Researcher: A tyrosine sits among the strands that form the site on our target, large ribosomal subunit protein bL25 from Buchnera aphidicola. The binder is a nanobody, numbered sequentially along its chain.

The target sequence is MLTLHAEIRKKTGKSSSRRLRKIYNKFPGIIYGTEKPSLHITIDHNEVINLQLNSTIYKKDLNIKLNNKKYLVKIKSIQRHPYKLKILHIDFLYSKN

The starting nanobody is QVQLQESGGGLVQAGGSLRLSCAASGSTVSIASMTWYRQAPGKQREWVATMFFGGSINYASSVEGRFTLSRDNAKNTVYLQMNSLKPEDTAVYYCNLARFFDEYWGQGTQVTVSS

A model of the two together, with the target as the first chain:
Amino acid sequence: MLTLHAEIRKKTGKSSSRRLRKIYNKFPGIIYGTEKPSLHITIDHNEVINLQLNSTIYKKDLNIKLNNKKYLVKIKSIQRHPYKLKILHIDFLYSKN
Amino acid sequence: QVQLQESGGGLVQAGGSLRLSCAASGSTVSIASMTWYRQAPGKQREWVATMFFGGSINYASSVEGRFTLSRDNAKNTVYLQMNSLKPEDTAVYYCNLARFFDEYWGQGTQVTVSS
């Protein structure tokens, strides 16, 4: 089973140019369907580079590791760059609902 | 400036139906993930349903089969049809629009289900 490593995302200083440079190699995601408010995360693009090529990924369960905790999820939507093999955003749904 | 306006809440007897609306301005619902949350007094906010970017829809197990999420792109509005309502569905219902790093909330609409 695939495991993605992620970090909790904070939305402070969004206009910073240094933050924009870091986004080149990381992208935002959201985990929906937990019993708590939605989890906002950031994922390194290198964690998911092979996922861009696998159309069956929507059917697979995977783990997201956050702060030594794992969330069993499915991918529900992927927003991709129109010209590059880059992911802009992923929505996840927690499977333990 | 993005604004979300919920409407359609009210008082209804158990077994009844309500349709909630979330009208958006300043952003487009069809290019975002649109979510309903609810919060009962003294409880944590609870995920209800999401229409994900790309069109797939999922519901919390507590409402699946009773609630239906839909979208009208011409009106830039999402709807939550709530059937077979139960007293435990009583809450303030909040609409949420999320796209990339941006997230927006409505002010909420009260739903009260009497036994």
């Amino acid at each position: 089973m695939l495991t993605l490593h992620a970090e909790i995302r904070k939305k402070t200083g969004k206009s910073s140019s240094r933050r924009l440079r870091k986004i080149y190699n990381k992208f935002p995601g959201i985990i929906y369907g937990t019993e708590k408010p939605s989890l906002h995360i950031t994922i390194d693009h290198n964690e998911v580079i092979n996922l861009q090529l696998n159309s069956t990924i929507y059917k697979k369960d995977l783990n997201i590791k956050l702060n030594n905790k794992k969330y069993l999820v499915k991918i529900k939507s992927i927003q991709r760059h129109p010209y590059k093999l880059k992911i802009l955003h992923i929505d996840f749904l927690y499977s333990k609902n | 400036q993005v604004q979300l306006q919920e409407s359609g809440g009210g008082l209804v007897q158990a077994g009844g139906s309500l349709r909630l609306s979330c009208a958006a301005s300043g952003s487009t619902v069809s290019i975002a993930s649109m979510t309903w949350y609810r919060q009962a007094p003294g409880k944590q906010r609870e995920w209800v349903a999401t229409m994900f970017f790309g069109g797939s829809i999922n519901y919390a197990s507590s409402v699946e089969g009773r609630f239906t999420l839909s979208r009208d792109n011409a009106k830039n509005t999402v709807y939550l049809q709530m059937n077979s309502l139960k007293p435990e569905d009583t809450a303030v219902y909040y609409c949420n629009l999320a796209r990339f790093f941006d997230e927006y909330w409505g002010q909420g609409t009260q739903v009260t289900v009497s036994s």

How do they meet?

Modeller: All the structures and binding effects here are inferred by computation, not observed. That tyrosine, target Y32, lies against binder T35, W47 and F52. Nearby, binder S33 hydrogen-bonds to target D91, and binder N58 to target K76. CDR3 reaches target P28, H40, Q79 and L88. Each mutant is compared with the incumbent, the best design so far.

Researcher: What does I31->S do in CDR1?

Modeller: Predicted affinity is essentially unchanged. Neither isoleucine nor serine keeps a lasting contact with the target, so the switch to a small polar group has little to act on. The starting design remains the incumbent.

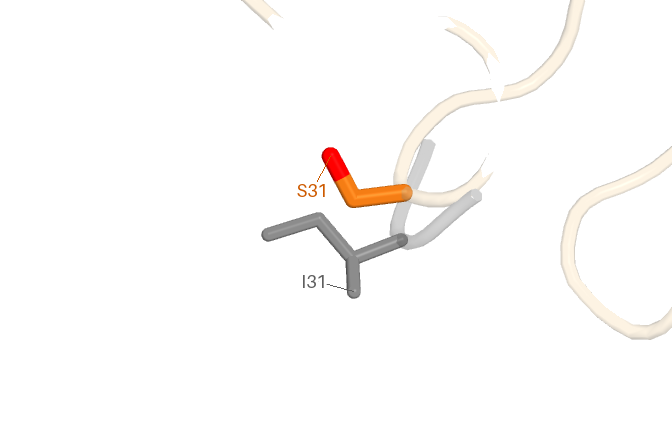
The I31->S swap, with no target residue near enough to draw; in close-ups the old side chain is gray, the new one orange and any target residues blue. Only one of the repeated predictions is pictured each time, with dashes for its possible hydrogen bonds; the discussion ignores those that don't recur across predictions.

Researcher: And F100->M, in CDR3?

Modeller: Predicted affinity increases. The phenylalanine rests against target Q79 and L88; methionine keeps both and also reaches H89, perhaps because a flexible chain settles here more easily than a rigid ring. Binder Y37 and E103 also gain hydrogen bonds to target S38. This mutant becomes the incumbent.

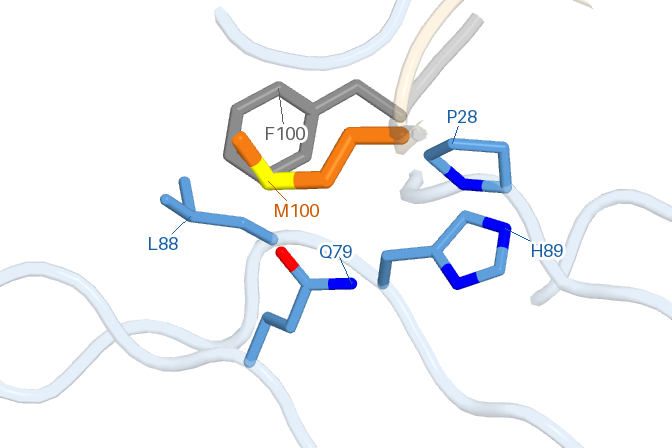
The F100->M swap beside target P28, Q79, L88 and H89.

Researcher: What about F101->W + D102->A, further along that loop?

Modeller: That mutant is a better predicted binder. In the incumbent, binder F101 lies against target K14 and S17, with a backbone hydrogen bond to G13. Tryptophan instead meets target R9, K26, F27 and P28, where its broad ring plausibly suits the nonpolar surfaces and long basic side chains. Binder M100 gains a backbone hydrogen bond to target H89 and binder T50 meets target Y32, though the framework loses contacts at target P37 and S38. Position 102 has no stable contact before or after, but removing its charge could still matter. Both swaps carry forward and share the credit.

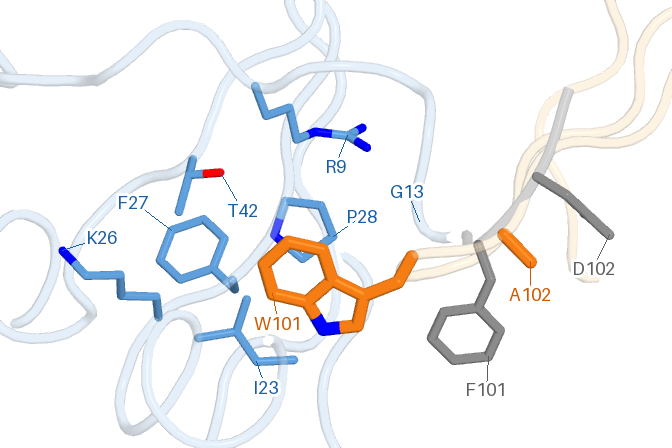
The F101->W + D102->A swaps, with target residues including R9, G13, K26, F27 and P28.

Researcher: How does A98->M fare, also in CDR3?

Modeller: Predicted affinity decreases. The alanine only grazes target I30 and Y32, whereas methionine presses against I30 and H89. Added contact would seem helpful, so the contacts alone don't explain the loss. The incumbent keeps A98.

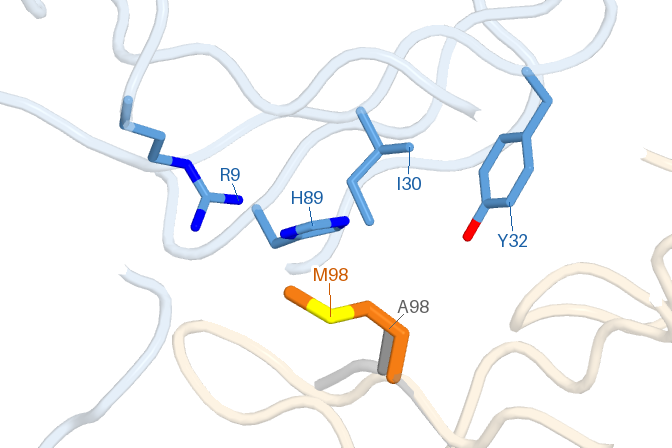
The A98->M swap near target R9, I30, Y32 and H89.

Researcher: What happens with A32->G + F52->M, in CDR1 and CDR2?

Modeller: It is a much poorer predicted binder, with no reliable placement on the target. In the incumbent, binder A32 just brushes target Q79, while binder F52 sits against target Y32, K76 and D91. Losing that ring may remove an important support, but glycine could also loosen CDR1. Neither swap is kept.

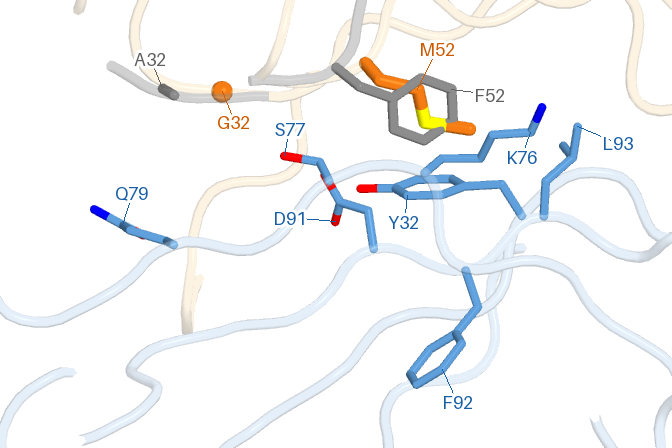
The A32->G + F52->M swaps, with target residues including Y32, K76, Q79 and D91.

Researcher: And W101->M, in CDR3?

Modeller: Here predicted affinity decreases. Methionine retains target P28 but leaves R9, K26 and F27, shifting to S17, R21 and L88. New backbone hydrogen bonds, from this residue to target S17 and from binder A98 to target Q79, don't compensate. Since only this residue changes, it suggests that the broad ring is valuable, and W101 stays.

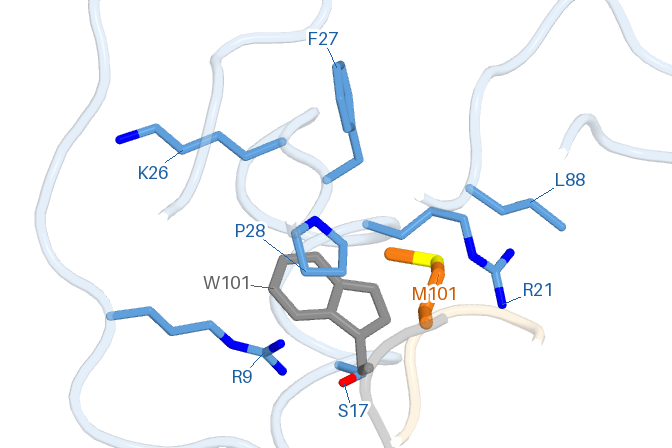
The W101->M swap among target R9, S17, R21, K26, F27, P28 and L88.

Researcher: What of F52->I + N58->S, both in CDR2?

Modeller: Predicted affinity decreases sharply, and the mutant's binding position is too uncertain to read contacts from. The swaps remove the ring lying against target Y32, K76 and D91, along with the asparagine that hydrogen-bonds to target K76 and touches L93. Branched isoleucine may be a poor stand-in for a flat ring, though either swap could contribute. The incumbent stands.

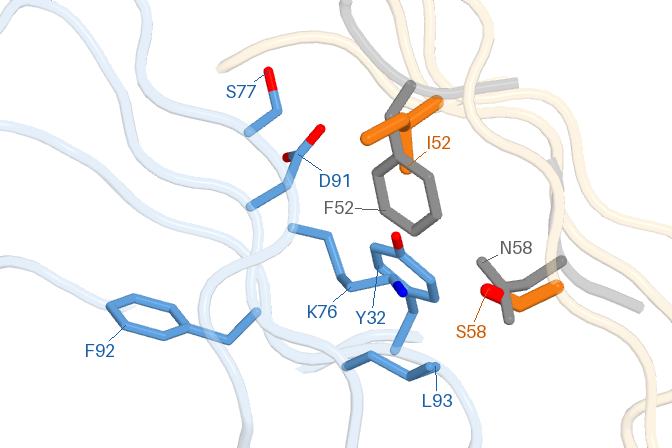
The F52->I + N58->S swaps near target Y32, K76, D91 and L93.

Researcher: How about T35->I + S56->T, in CDR1 and CDR2?

Modeller: The result is a far poorer predicted binder. Position 35 still touches target Y32, and position 56 still skims target K76. Binder M100 loses its backbone hydrogen bond to target H89, but the contacts otherwise say little about so large a drop. Both swaps add bulk and one removes a hydroxyl, so a subtle misfit is possible. Both are dropped.

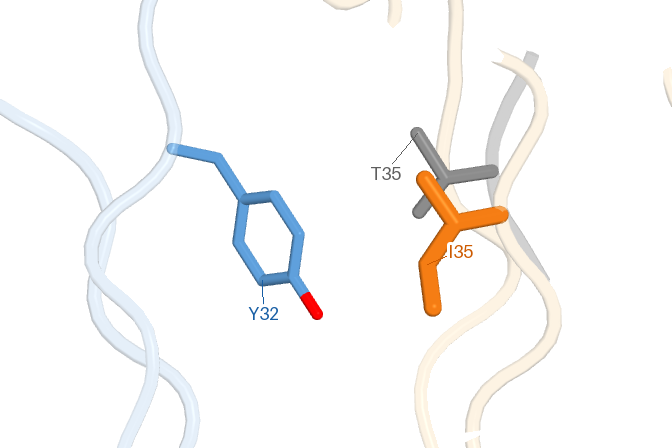
The T35->I swap beside target Y32.

Researcher: And F52->W + S56->I, within CDR2?

Modeller: Predicted affinity decreases steeply. Tryptophan keeps the phenylalanine's contacts with target Y32, K76 and D91 and adds L93, but binder T50 comes away from target Y32. Isoleucine at 56 loses the serine's faint contact with target K76. The larger ring may displace its neighbours, or position 56 may dislike branched side chains, as the previous mutant also allows. The incumbent keeps F52 and S56.

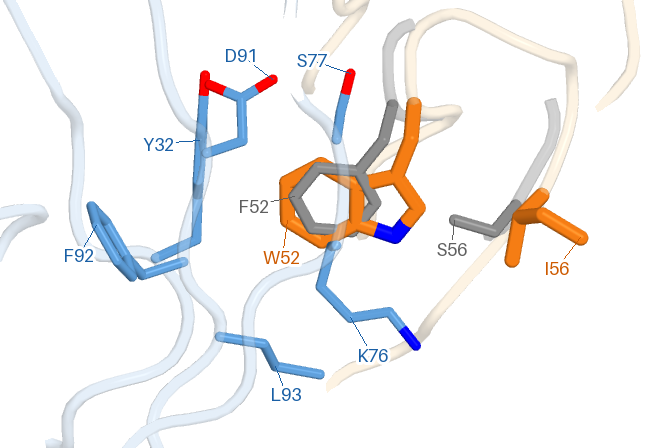
The F52->W + S56->I swaps near target Y32, K76, D91 and L93.

Researcher: What comes of N58->G + M100->F, in CDR2 and CDR3?

Modeller: Predicted affinity holds about level. Glycine gives up the asparagine's contacts with target K76 and L93, while binder S56 picks up a hydrogen bond to the backbone of target K76. Phenylalanine at 100 keeps the L88 contact and backbone bond to H89 on the target, and adds Q79. The binder's framework also meets target P37. Gains and losses may cancel, and the incumbent stays.

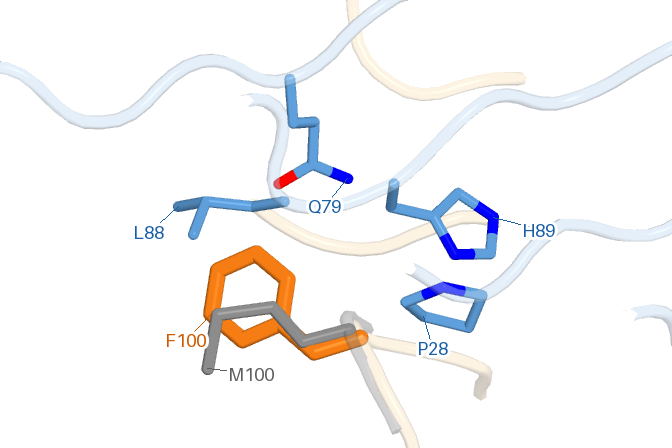
The M100->F swap beside target P28, Q79, L88 and H89.

Researcher: What does S33->T + M100->G do, in CDR1 and CDR3?

Modeller: Predicted affinity increases. Threonine preserves the serine's hydrogen bond to target D91 and, with its extra methyl, now nestles against target Y32 and D91. Glycine loses methionine's contact with target L88, but its backbone hydrogen-bonds to target Q79 as well as H89. Binder A98 also forms a backbone bond to target Q79, and binder F53 reaches target I78. Glycine may let the loop lie closer to the strands, though neither swap is isolated. Both enter the new incumbent.

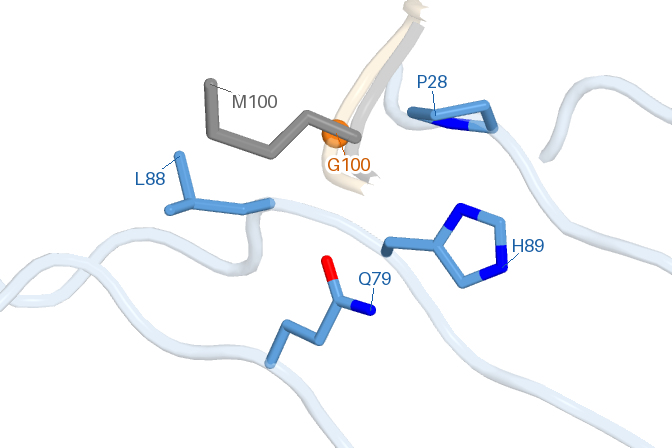
The M100->G swap beside target P28, Q79, L88 and H89.

Researcher: And I31->S + A98->N, in the same two loops?

Modeller: This is neither a better nor a poorer predicted binder to any clear degree. Serine loses the isoleucine's glancing contact with target Q79. Asparagine keeps the backbone bond to target Q79 and adds contact with I30 and H89, while binder T33 slips off target Y32. Neither swap is adopted.

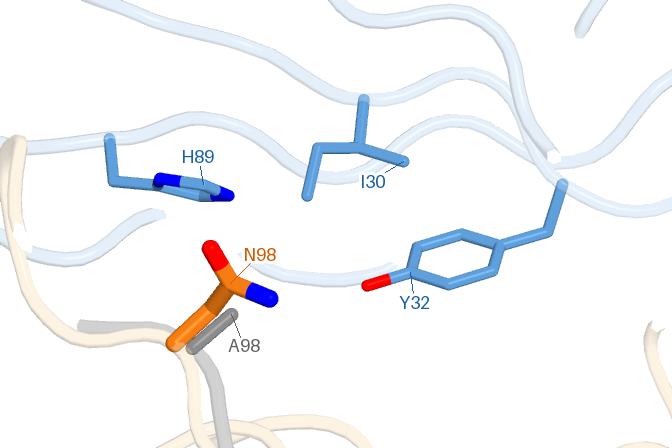
The A98->N swap near target I30, Y32 and H89.

Researcher: What about A98->N alone?

Modeller: Predicted affinity barely moves. Asparagine again adds target I30 and H89 to the backbone bond with Q79. Binder W101 also reaches target S17, and binder E103 hydrogen-bonds to target T12. Methionine touches the same I30 and H89 and fares worse in an earlier incumbent, so filling this space seems to offer no advantage. A98 stays.

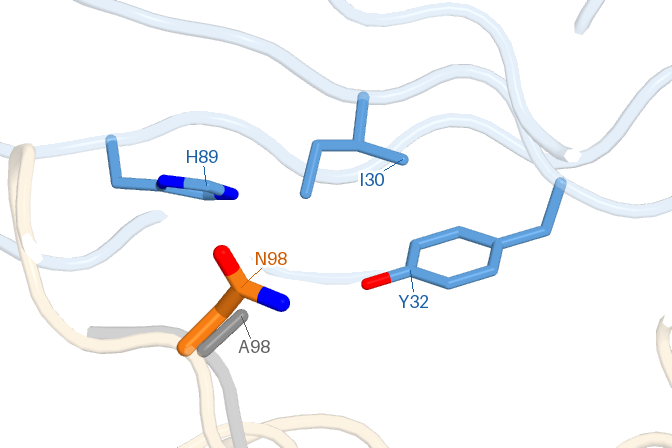
The A98->N swap on its own, with target I30, Y32 and H89.

Researcher: And I31->S alone, on this incumbent?

Modeller: There is no real change in predicted affinity. The light touch on target Q79 disappears, and binder E103 meets target I30. Position 31 seems too peripheral to matter much, and the incumbent is retained.

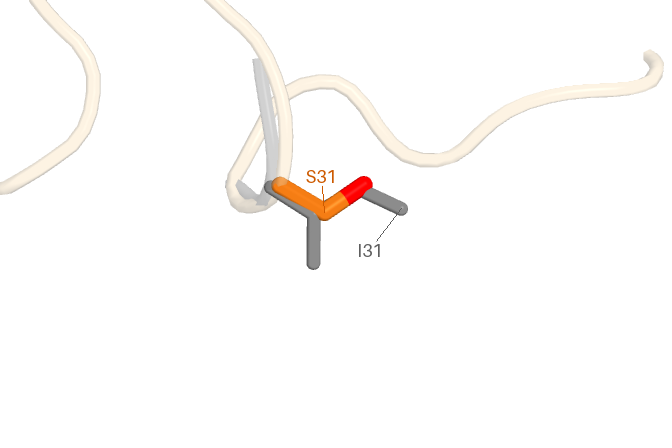
The I31->S swap, with no target residue close enough to appear.

Researcher: How does N58->G + A98->N compare?

Modeller: It is a comparable predicted binder. Position 58 lets go of target K76 and L93, and binder S56 again bonds to the target K76 backbone, possibly compensating. Asparagine at 98 makes the same contacts as before, and binder T33 leaves target Y32. With N58 apparently dispensable, F52->I looks the likelier cause of the earlier large loss. The incumbent holds.

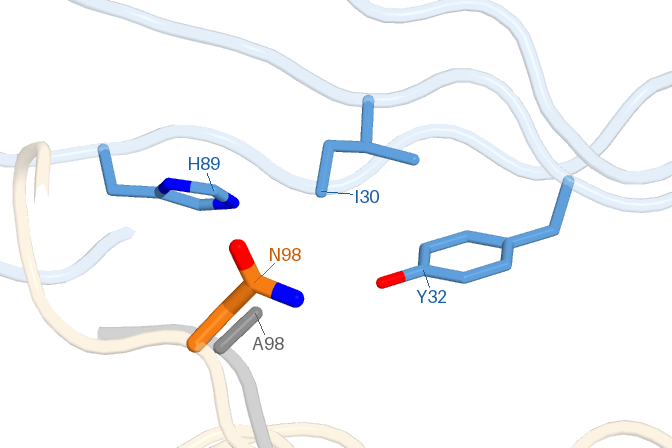
The A98->N swap, with target I30, Y32 and H89 drawn.

Researcher: What about I31->G in CDR1?

Modeller: Predicted affinity stays much the same. As with serine, the marginal contact with target Q79 goes and binder E103 touches target I30. Even removing the side chain seems to cost little, but the swap isn't carried forward.

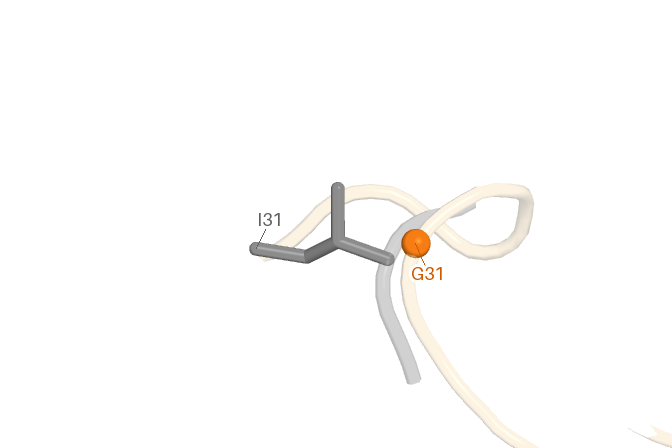
The I31->G swap, with no target residue within drawing range.

Researcher: And T28->S, in that same loop?

Modeller: Predicted affinity is about the same. Neither residue has a persistent target contact, so the lost methyl probably matters little. Binder E103 again meets target I30, and the incumbent remains.

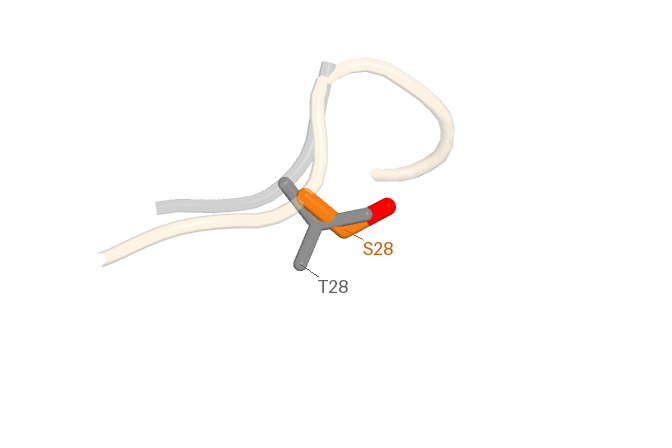
The T28->S swap, with no target residue nearby to show.

Researcher: Which design comes out best overall?

Modeller: The incumbent carrying S33->T + F100->G + F101->W + D102->A. It is a far better predicted binder than the start, with a confidently modelled interface.

Its sequence is QVQLQESGGGLVQAGGSLRLSCAASGSTVSIATMTWYRQAPGKQREWVATMFFGGSINYASSVEGRFTLSRDNAKNTVYLQMNSLKPEDTAVYYCNLARGWAEYWGQGTQVTVSS

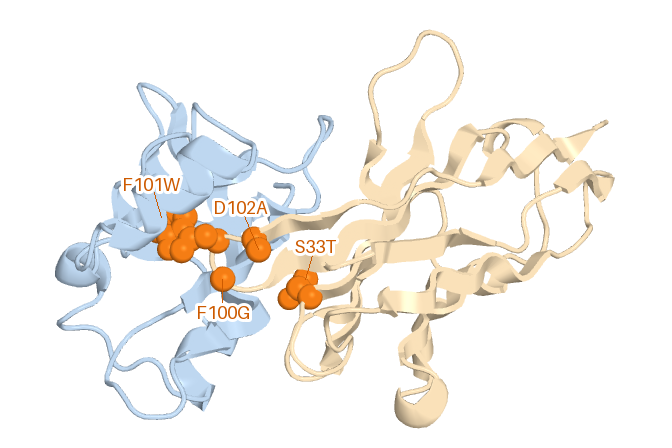
The whole final complex, with the target pale blue, the binder pale orange and side chains that differ from the start as orange spheres.

Researcher: So what does this target want from a binder?

Modeller: The predictions favor surrounding target Y32 with the binder's aromatic W47 and F52 and small threonines at 33, 35 and 50, with the hydroxyl at 33 bonding to target D91. In CDR3, they favor tryptophan at 101 against target R9, K26, F27, P28 and T42. Alanine at 98 and glycine at 100 suffice for backbone bonds to target Q79 and, from 100, H89. Binder F53 against target I78 and Q79, Y37 bonding to target S38, and E103 bonding to target H40 complete the surface, though no swap tests them. Binder positions 28, 31 and probably 58 tolerate smaller residues.

The predictions argue against methionine at 98 or 101. They also favor leaving binder F52, T35 and S56 alone, although that evidence comes only from paired swaps.